The target is a polyketide cyclase/dehydrase from Streptomyces.

Target sequence: MTTTTVVVERRVAASPGRVWEAITDLPDLPRVLSGVQRVEVLTEGVFGVGTRWRETRRMLGREATEEMTVTECEPPDRYVTSAASHGMRYVSELSLRADGPSGSVLRMAFSARPAHGRTPGPLARLLARLGARAVSRALAKDLDDIARAVESRY

Starting binder sequence: GRKERAQEVKDEFLEMGKNYGIEDSPTFLSQVDDIYEVLAKPGMSKEEKMEKLADILEDIMDDHDISDPSEISKILIKNSDFIFSNDDDDDN

Computed backbone of the complex, before any changes:
């Protein structure tokens, strides 16, 4: 088995459109997400396929910066990002579905697999599982932060 | 031998536990004993070791609210030649 997949979901008391605006406003993410220190948007234009940014987080006991690329985007319902680190490719799918007239379910599916060529050795795969676990916990926190930001008016 | 090396790795995890204030947790102590048992057992394939260690270490992260695996990773990297060796020959 070479792919690790983790899924987190959270109900949000706001419409999918309102949640979509919050999660795609990249320059505002450091205010919304407690784990994000800085965002540097690398591309111009409307959020969509090909959008790239560098995201700096205080995670894993230190600041770490990753470059994110949007590879699929269907506003206001979903987008997919990819990043690569230490011989692994990480793919995140962020999606929304309506839950009643003014609610949403916000879902993130995260997966990791080898970036190129050979299957990584067992040490690299072990480290990747622990790293993916750390990322999964951070993403669950992110969903909580997003919900609080869009729900704060109530 | 293998048991001595496995005990050395166990001791490193016990020392790491002090950084998180969990060195006296019965749960943590049991988890570290499980790590020792995986490392001390001869003949286990690299794949099986990887899977068992991953399960234990993920549980440690979850049970003790460890969000950053960097200290765990340092121990694994330092000891990787021993952990992922197929050689269980006890040389004199």
């Amino acid at each position: 088995m070479t792919t690790t997949t983790v899924v987190v979901e959270r109900r949000v008391a706001a419409s999918p459109g309102r949640v979509w605006e919050a999660i795609t406003d990249l320059p505002d993410l450091p205010r919304v997400l407690s784990g994000v220190q800085r965002v540097e948007v690398l591309t111009e234009g409307v959020f969509g396929v090909g959008t790239r940014w560098r995201e700096t987080r205080r995670m894993l006991g230190r600041e770490a910066t990753e470059e994110m690329t949007v590879t699929e985007c269907e506003p206001p319902d979903r987008y997919v990002t990819s990043a690569a680190s230490h011989g692994m490719r990480y793919v995140s799918e962020l999606s929304l579905r309506a839950d009643g007239p003014s609610g949403s379910v916000l879902r993130m599916a995260f997966s990791a697999r080898p970036a190129h060529g050979r299957t990584p050795g067992p040490l690299a795969r072990l480290l990747a599982r622990l790293g993916a676990r750390a990322v999964s916990r951070a993403l669950a926190k992110d969903l909580d932060d997003i919900a609080r930001a869009v729900e704060s008016r109530y | 031998g293998r048991k001595e090396r496995a005990q050395e790795v166990k001791d490193e995890f016990l020392e790491m536990g002090k950084n998180y204030g969990i060195e006296d947790s019965p749960t943590f102590l049991s988890q570290v004993d499980d790590i020792y048992e995986v490392l001390a057992k001869p003949g286990m394939s690299k794949e099986e070791k990887m899977e068992k260690l991953a399960d234990i270490l993920e549980d440690i992260m979850d049970d003790h609210d460890i969000s950053d695996p960097s200290e765990i990773s340092k121990i694994l990297i330092k000891n990787s030649d021993f952990i992922f060796s197929n050689d269980d020959d006890d040389d004199n």

Every structure and every effect on binding described here is a computed prediction, and none has been measured.

## Round 1: D68→W

The binder's D68 sits in the loop between helices 3 and 4, where it rests against the target's L60. Replacing it with tryptophan is predicted to be tolerated, and the starting design remains the current lead.

W68 keeps the contact with L60 and also reaches the target's M59 and A134, while the binder's neighboring P69 loses its contact with A134. The large ring may partly be taking over surface that the loop already covers, which would leave little net gain.

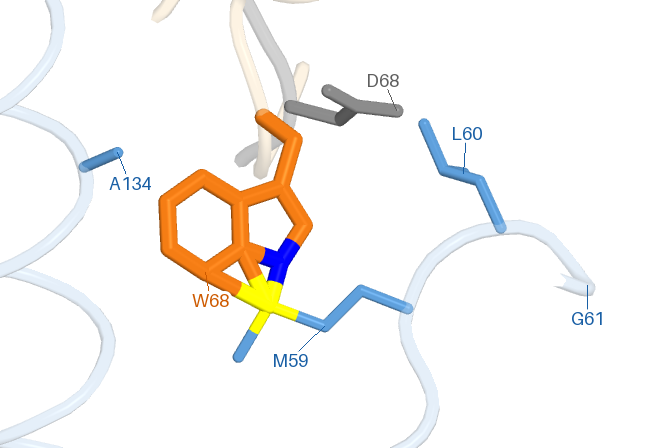
D68→W near the target's M59, L60 and A134, with the old side chain in gray, the new one in orange and target residues in blue. Throughout, dashed lines are the polar contacts of just the one model drawn; the text follows the consensus of the predictions, so the two can differ.

## Round 2: E58→K and F84→R

On binder helix 3, E58 forms a salt bridge with the target's R129. On helix 4, F84 lies against the target's P122, L123 and L126. Giving both positions a positive charge is predicted to be severely damaging, and neither mutation is kept.

The complex can no longer be modelled with confidence, so there are no new contacts to interpret. A lysine at 58 would probably be repelled by the target's arginines, and an arginine at 84 would put a charge on a nonpolar patch. Either could be responsible, and this round cannot separate them.

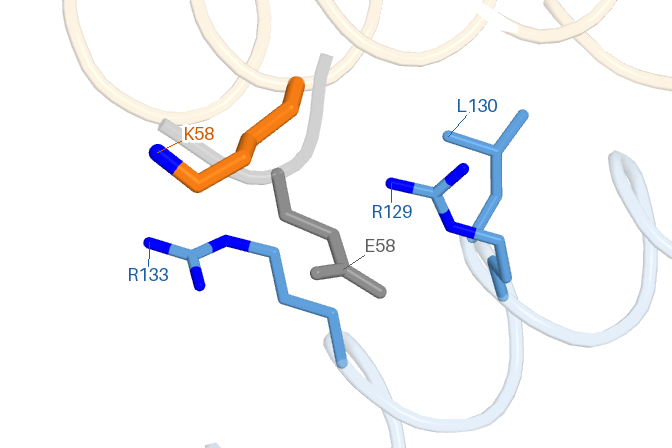
E58→K, shown with the target's R129, L130 and R133.

## Round 3: F84→Y

This mutation adds a hydroxyl to the binder's F84, the ring that covers the target's P122, L123 and L126. The change is predicted to be damaging, so the current lead keeps its phenylalanine.

Y84 still touches P122 and L123 but no longer L126. The losses extend to binder helix 3, where K46 leaves P122 and both M50 and L53 leave L126. A likely explanation is that the polar hydroxyl fits poorly in this hydrophobic cluster and shifts the packing around it.

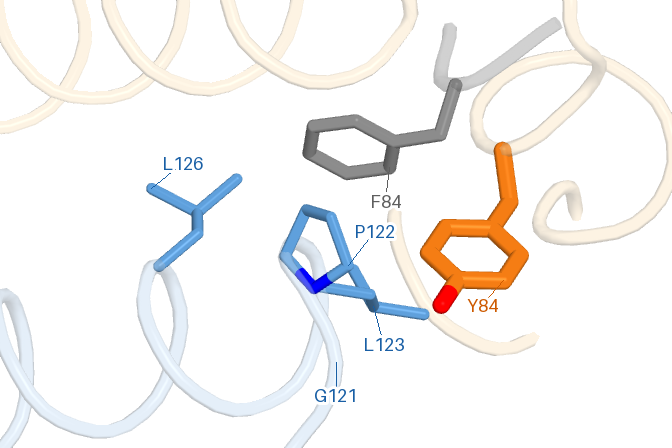
F84→Y, shown with the target's P122, L123 and L126.

## Round 4: D65→E

D65, in the binder loop after helix 3, makes a salt bridge with the target's R137. Glutamate keeps the charge and extends it by one carbon. It is predicted to be tolerated, with no gain over the current lead, which stays as it is.

E65 only grazes R137. That the bridge can fade without a clear cost suggests it is not essential, perhaps because the binder's D62 also pairs with this arginine.

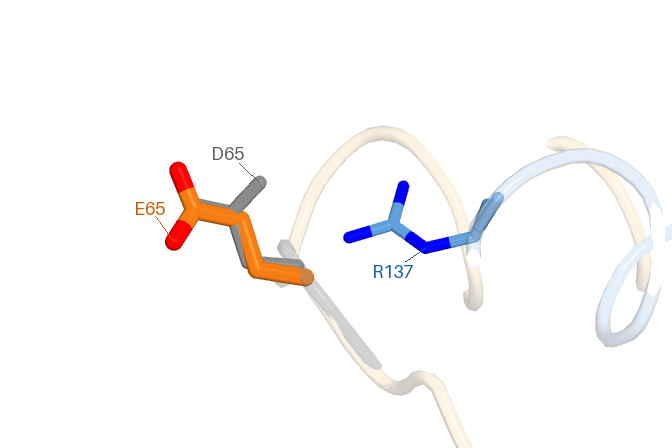
D65→E beside the target's R137.

## Round 5: E58→D

Here the binder's E58, the helix 3 partner of the target's R129, is shortened to aspartate. The predicted effect is damaging, and the mutation is dropped.

D58 retains the salt bridge with R129 and adds packing and a backbone hydrogen bond with the target's R133. The binder's I66 also gains a backbone hydrogen bond to the target's R137. However, the binder's M61 loses its hold on the target's L130 and R133. The added polar contacts apparently do not make up for that lost packing. Aspartate is also less favorable in a helix than glutamate, which may contribute.

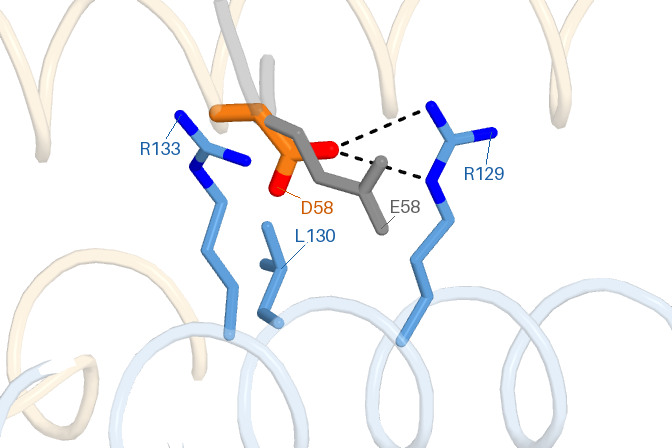
E58→D, shown with the target's R129, L130 and R133.

## Round 6: D62→W and S80→L

D62 on binder helix 3 forms salt bridges with the target's R133 and R137, and S80 on helix 4 touches the target's L123. Together, the larger and more hydrophobic replacements are predicted to be damaging. The current lead is unchanged.

W62 lies against R133 but cannot form the salt bridges, and L80 touches L123 just as the serine does. Elsewhere, the binder's M61 and L76 lose contact with the target's A134 and L127, respectively. Removing an acid from between the arginines is a plausible cause, though crowding by the leucine cannot be excluded.

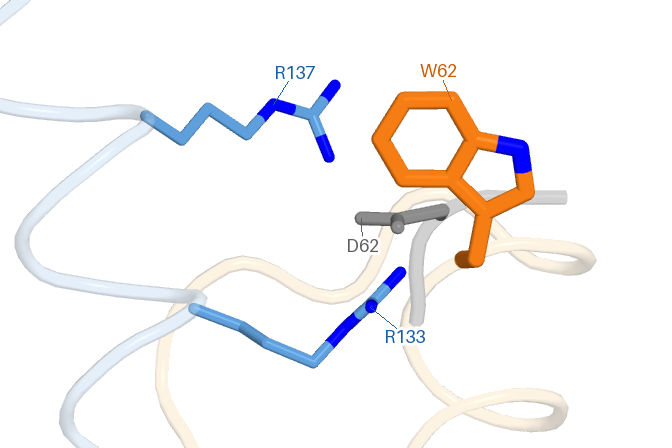
D62→W, shown with the target's R133 and R137.

## Round 7: D62→E

The binder's D62, which pairs with the target's R133 and R137, now becomes glutamate with no accompanying mutation. This too is predicted to be damaging, and aspartate stays.

E62 preserves both salt bridges and adds packing against R133, so the contacts do not explain the result. The shorter side chain may simply suit the spacing better. In any case, retaining the charge is not enough at this position.

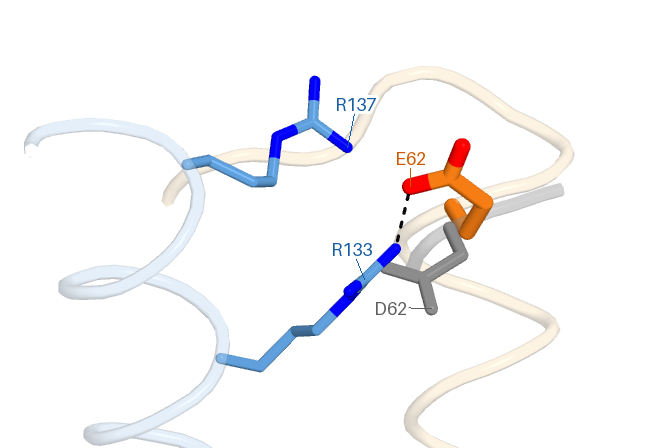
D62→E, shown with the target's R133 and R137.

## Round 8: L53→E

L53 on binder helix 3 makes a hydrophobic contact with the target's L126. A glutamate in its place is predicted to be tolerated, though it does not displace the current lead.

E53 has only a marginal contact with L126. The binder's M50, L76 and F84 also surround that leucine in the current lead, so position 53 may supply a dispensable part of its cover.

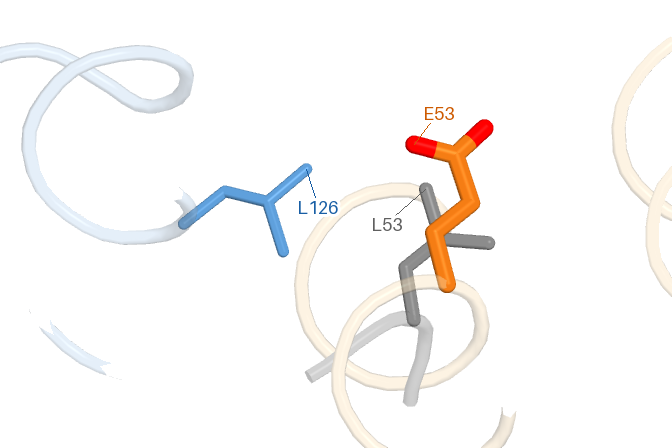
L53→E beside the target's L126.

## Round 9: P69→L

The binder's P69, in the loop leading into helix 4, sits against the target's L130 and A134. Leucine is predicted to be tolerated here, leaving the design about level with the current lead, and it is not adopted.

L69 touches the same target residues. This suggests that the position needs no special rigidity from proline and that another nonpolar side chain can do the same job.

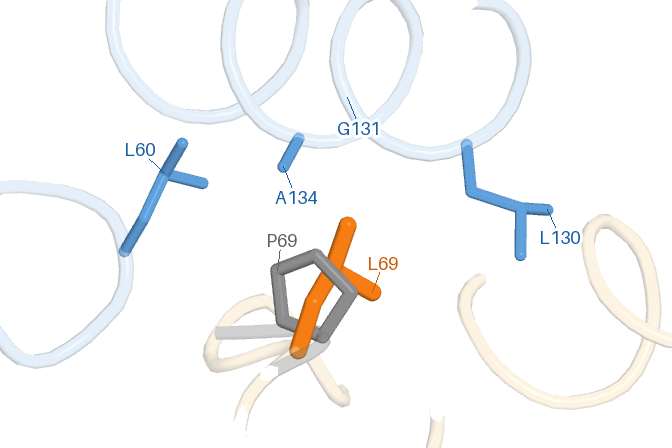
P69→L, shown with the target's L60, L130 and A134.

## Round 10: E58→I

This mutation swaps the binder's E58, with its salt bridge to the target's R129, for an uncharged, branched side chain. Isoleucine is predicted to be advantageous, and the E58→I design becomes the current lead.

I58 gives up the salt bridge and packs against the target's R133. Arginine has a hydrocarbon stem beneath its charged tip, which can make a good partner for a nonpolar residue. The binder's D55 is still available to pair with R129, which probably limits the cost. Since D58 also touches R133 yet fares worse, the benefit seems to depend on making that contact with a hydrophobic side chain while leaving the packing of the binder's M61 intact.

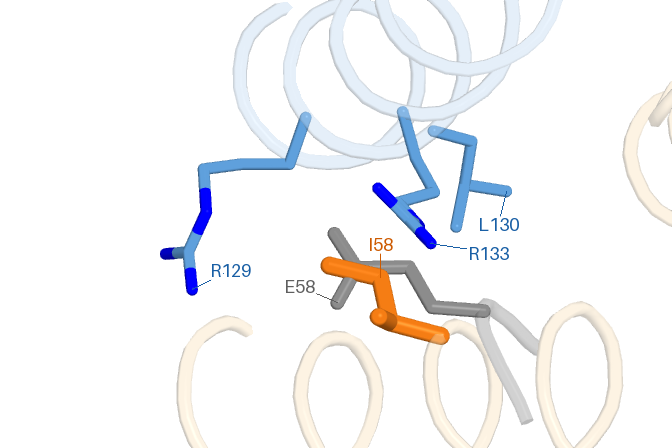
E58→I, shown with the target's R129, L130 and R133.

## Round 11: D55→W

In the current lead, D55 on binder helix 3 forms a salt bridge with the target's R129. Its replacement by tryptophan is predicted to be tolerated but brings no improvement, so D55 is retained.

W55 hardly engages R129. This salt bridge therefore also looks dispensable, possibly because exposure to water weakens it. The bulky ring finds no substantial packing to put in its place.

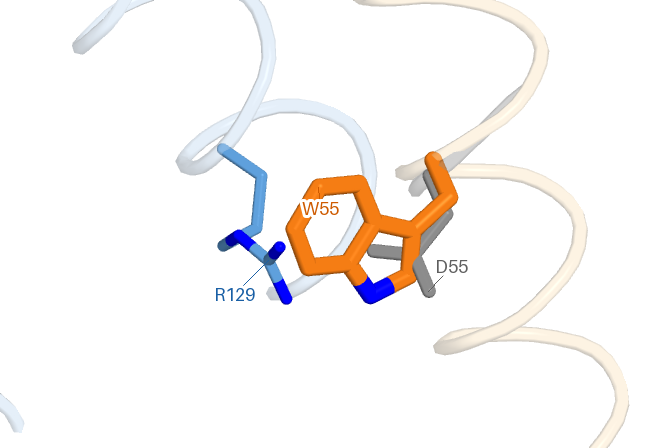
D55→W beside the target's R129.

## Round 12: M50→L

M50 on binder helix 3 spans the target's P122, R125 and L126. With leucine there, the prediction is essentially unchanged: the mutation is tolerated and the current lead stands.

L50 holds on to P122 and R125 but loses L126. As with position 53, one contact with L126 can apparently go without much consequence, and methionine itself does not seem to be required.

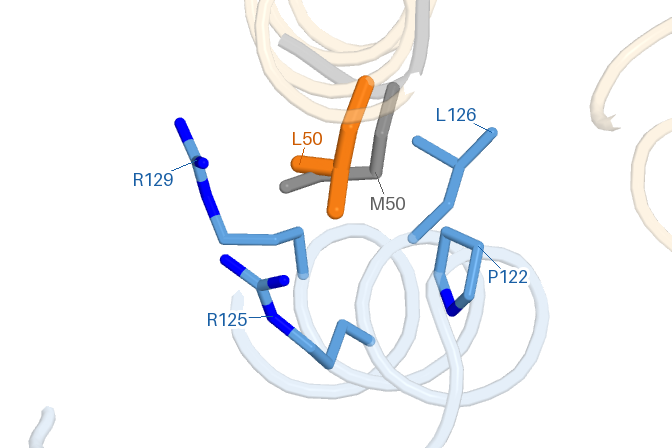
M50→L, shown with the target's P122, R125 and L126.

## Round 13: M61→E

The binder's M61, on helix 3, nestles among the target's L130, R133 and A134. Glutamate at this position is predicted to be severely damaging and is not carried forward.

E61 forms a salt bridge with R133 but loses the methionine's packing. The nearby binder loop suffers too: D65 loses its salt bridge with the target's R137, and S67 loses a hydrogen bond that it makes to the same arginine in the current lead. M61 probably serves as a hydrophobic anchor that also positions the loop. Even with an arginine within reach, a carboxylate appears poorly suited to the surface formed by L130 and A134.

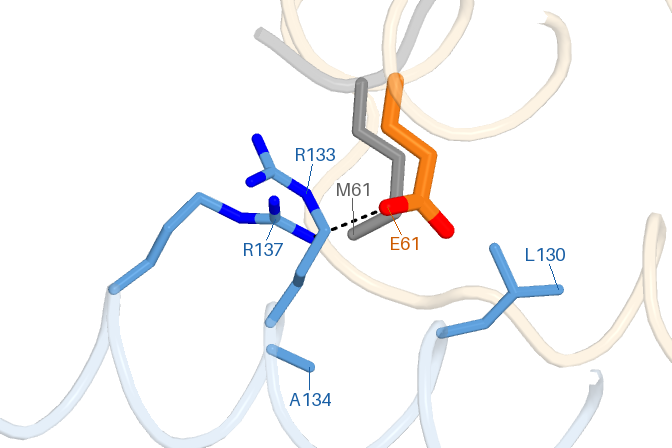
M61→E, shown with the target's L130, R133, A134 and R137.

## Round 14: S67→A and D68→Y

Both positions lie in the binder loop, where S67 hydrogen bonds to the target's R137 and D68 touches the target's L60. The pair is predicted to be tolerated, with no clear movement either way, and the current lead is kept.

A67 cannot make the serine's hydrogen bond and only brushes the target's A134 and R137. Y68 contacts the target's M59 and L60, while the binder's P69 loses A134, much as in round 1. An aromatic ring at 68 again seems to exchange one contact for another, although the two mutations could also be offsetting each other.

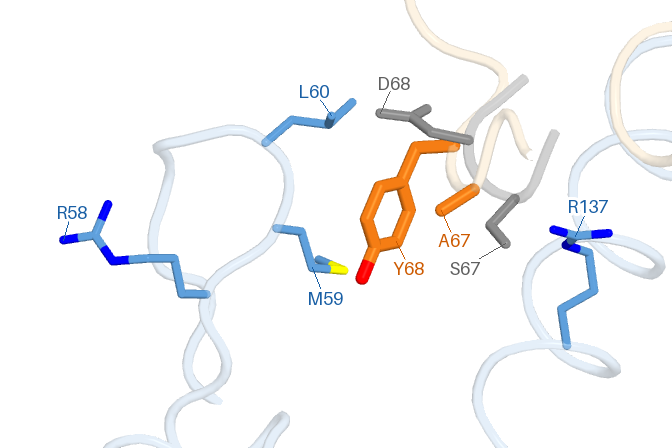
S67→A and D68→Y, shown with the target's M59, L60 and R137.

## Round 15: M50→V and S67→D

On binder helix 3, M50 contacts the target's P122, R125 and L126. In the loop, S67 hydrogen bonds to the target's R137. Changing them together is predicted to be advantageous, and both mutations join I58 in the current lead.

V50, though smaller, keeps the same target partners as methionine. D67 forms salt bridges with R137 and with the target's K141, and the backbone of the binder's I66 gains a hydrogen bond to R137. An acid suits this basic patch and may secure the loop against it, while valine may offer compact packing with less flexibility to lose. Neither mutation is tested alone, so the gain belongs to the pair.

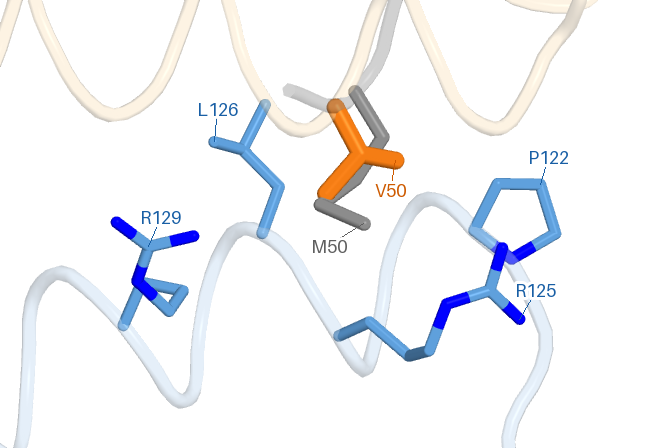
M50→V, shown with the target's P122, R125 and L126.

## Round 16: E47→D and D81→N

E47 on binder helix 3 forms a salt bridge with the target's R125, whereas D81 on helix 4 has no consistent contact with the target. The combination is predicted to be tolerated, without improving on the current lead, and is not kept.

D47 preserves the bridge to R125, and N81 likewise makes no lasting contact. The similar outcome is consistent with an arginine flexible enough to meet either acid and with position 81 lying outside the interface.

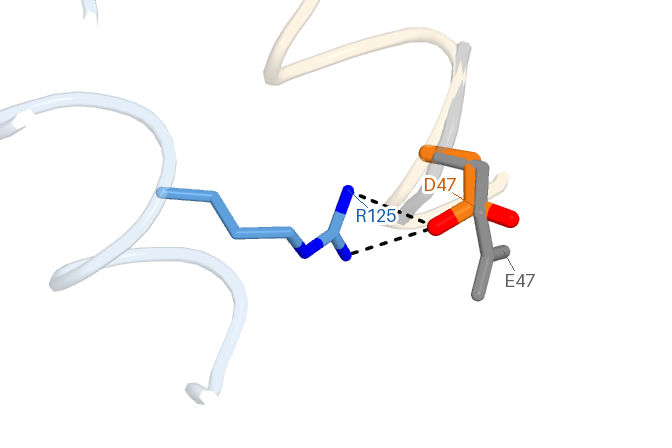
E47→D beside the target's R125.

## The resulting design

The best design overall carries M50→V, E58→I and S67→D. It is predicted to bind better than the starting design, and its interface is modelled with confidence.

Final binder sequence: GRKERAQEVKDEFLEMGKNYGIEDSPTFLSQVDDIYEVLAKPGMSKEEKVEKLADILIDIMDDHDIDDPSEISKILIKNSDFIFSNDDDDDN

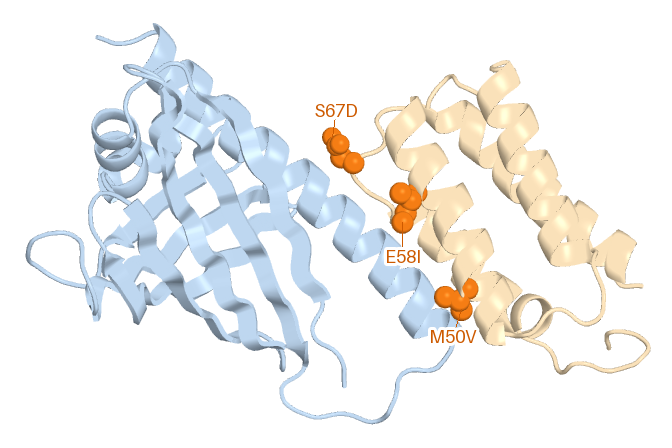
The whole final complex, with the target in pale blue, the binder in pale orange and the side chains that differ from the start as orange spheres.

## What the target wants from a binder

The predictions favor a binder that covers the target's hydrophobic helical surface, made of P122, L123, L126, L127, L130 and A134, and places acids against the basic residues alongside it.

At one end, they favor phenylalanine at binder position 84 and a nonpolar residue at 50, against the target's P122 and L126. At the other, they favor methionine at 61, on the target's L130 and A134, with isoleucine at 58 against R133. The binder's L57, I72, L76 and I77 fill in the hydrophobic face, although no round tests them.

Among the binder's acids, aspartate is preferred at 62, between the target's R133 and R137. Aspartate at 67 reaches the target's R137 and K141, with the caveat that its predicted benefit is seen only together with V50. The binder's E47 pairs with the target's R125, and E51 and D55 with R129. Binder positions 47, 53, 55, 65, 68 and 69 accept the substitutions tried, with no predicted gain.

The predictions argue against a charge at binder position 61, a hydroxyl on the ring at 84, aspartate at 58 and a longer acid at 62. They also disfavor the combinations of K58 with R84 and of W62 with L80. Against this target, they favor keeping the hydrophobic packing intact over trading it for another salt bridge or hydrogen bond.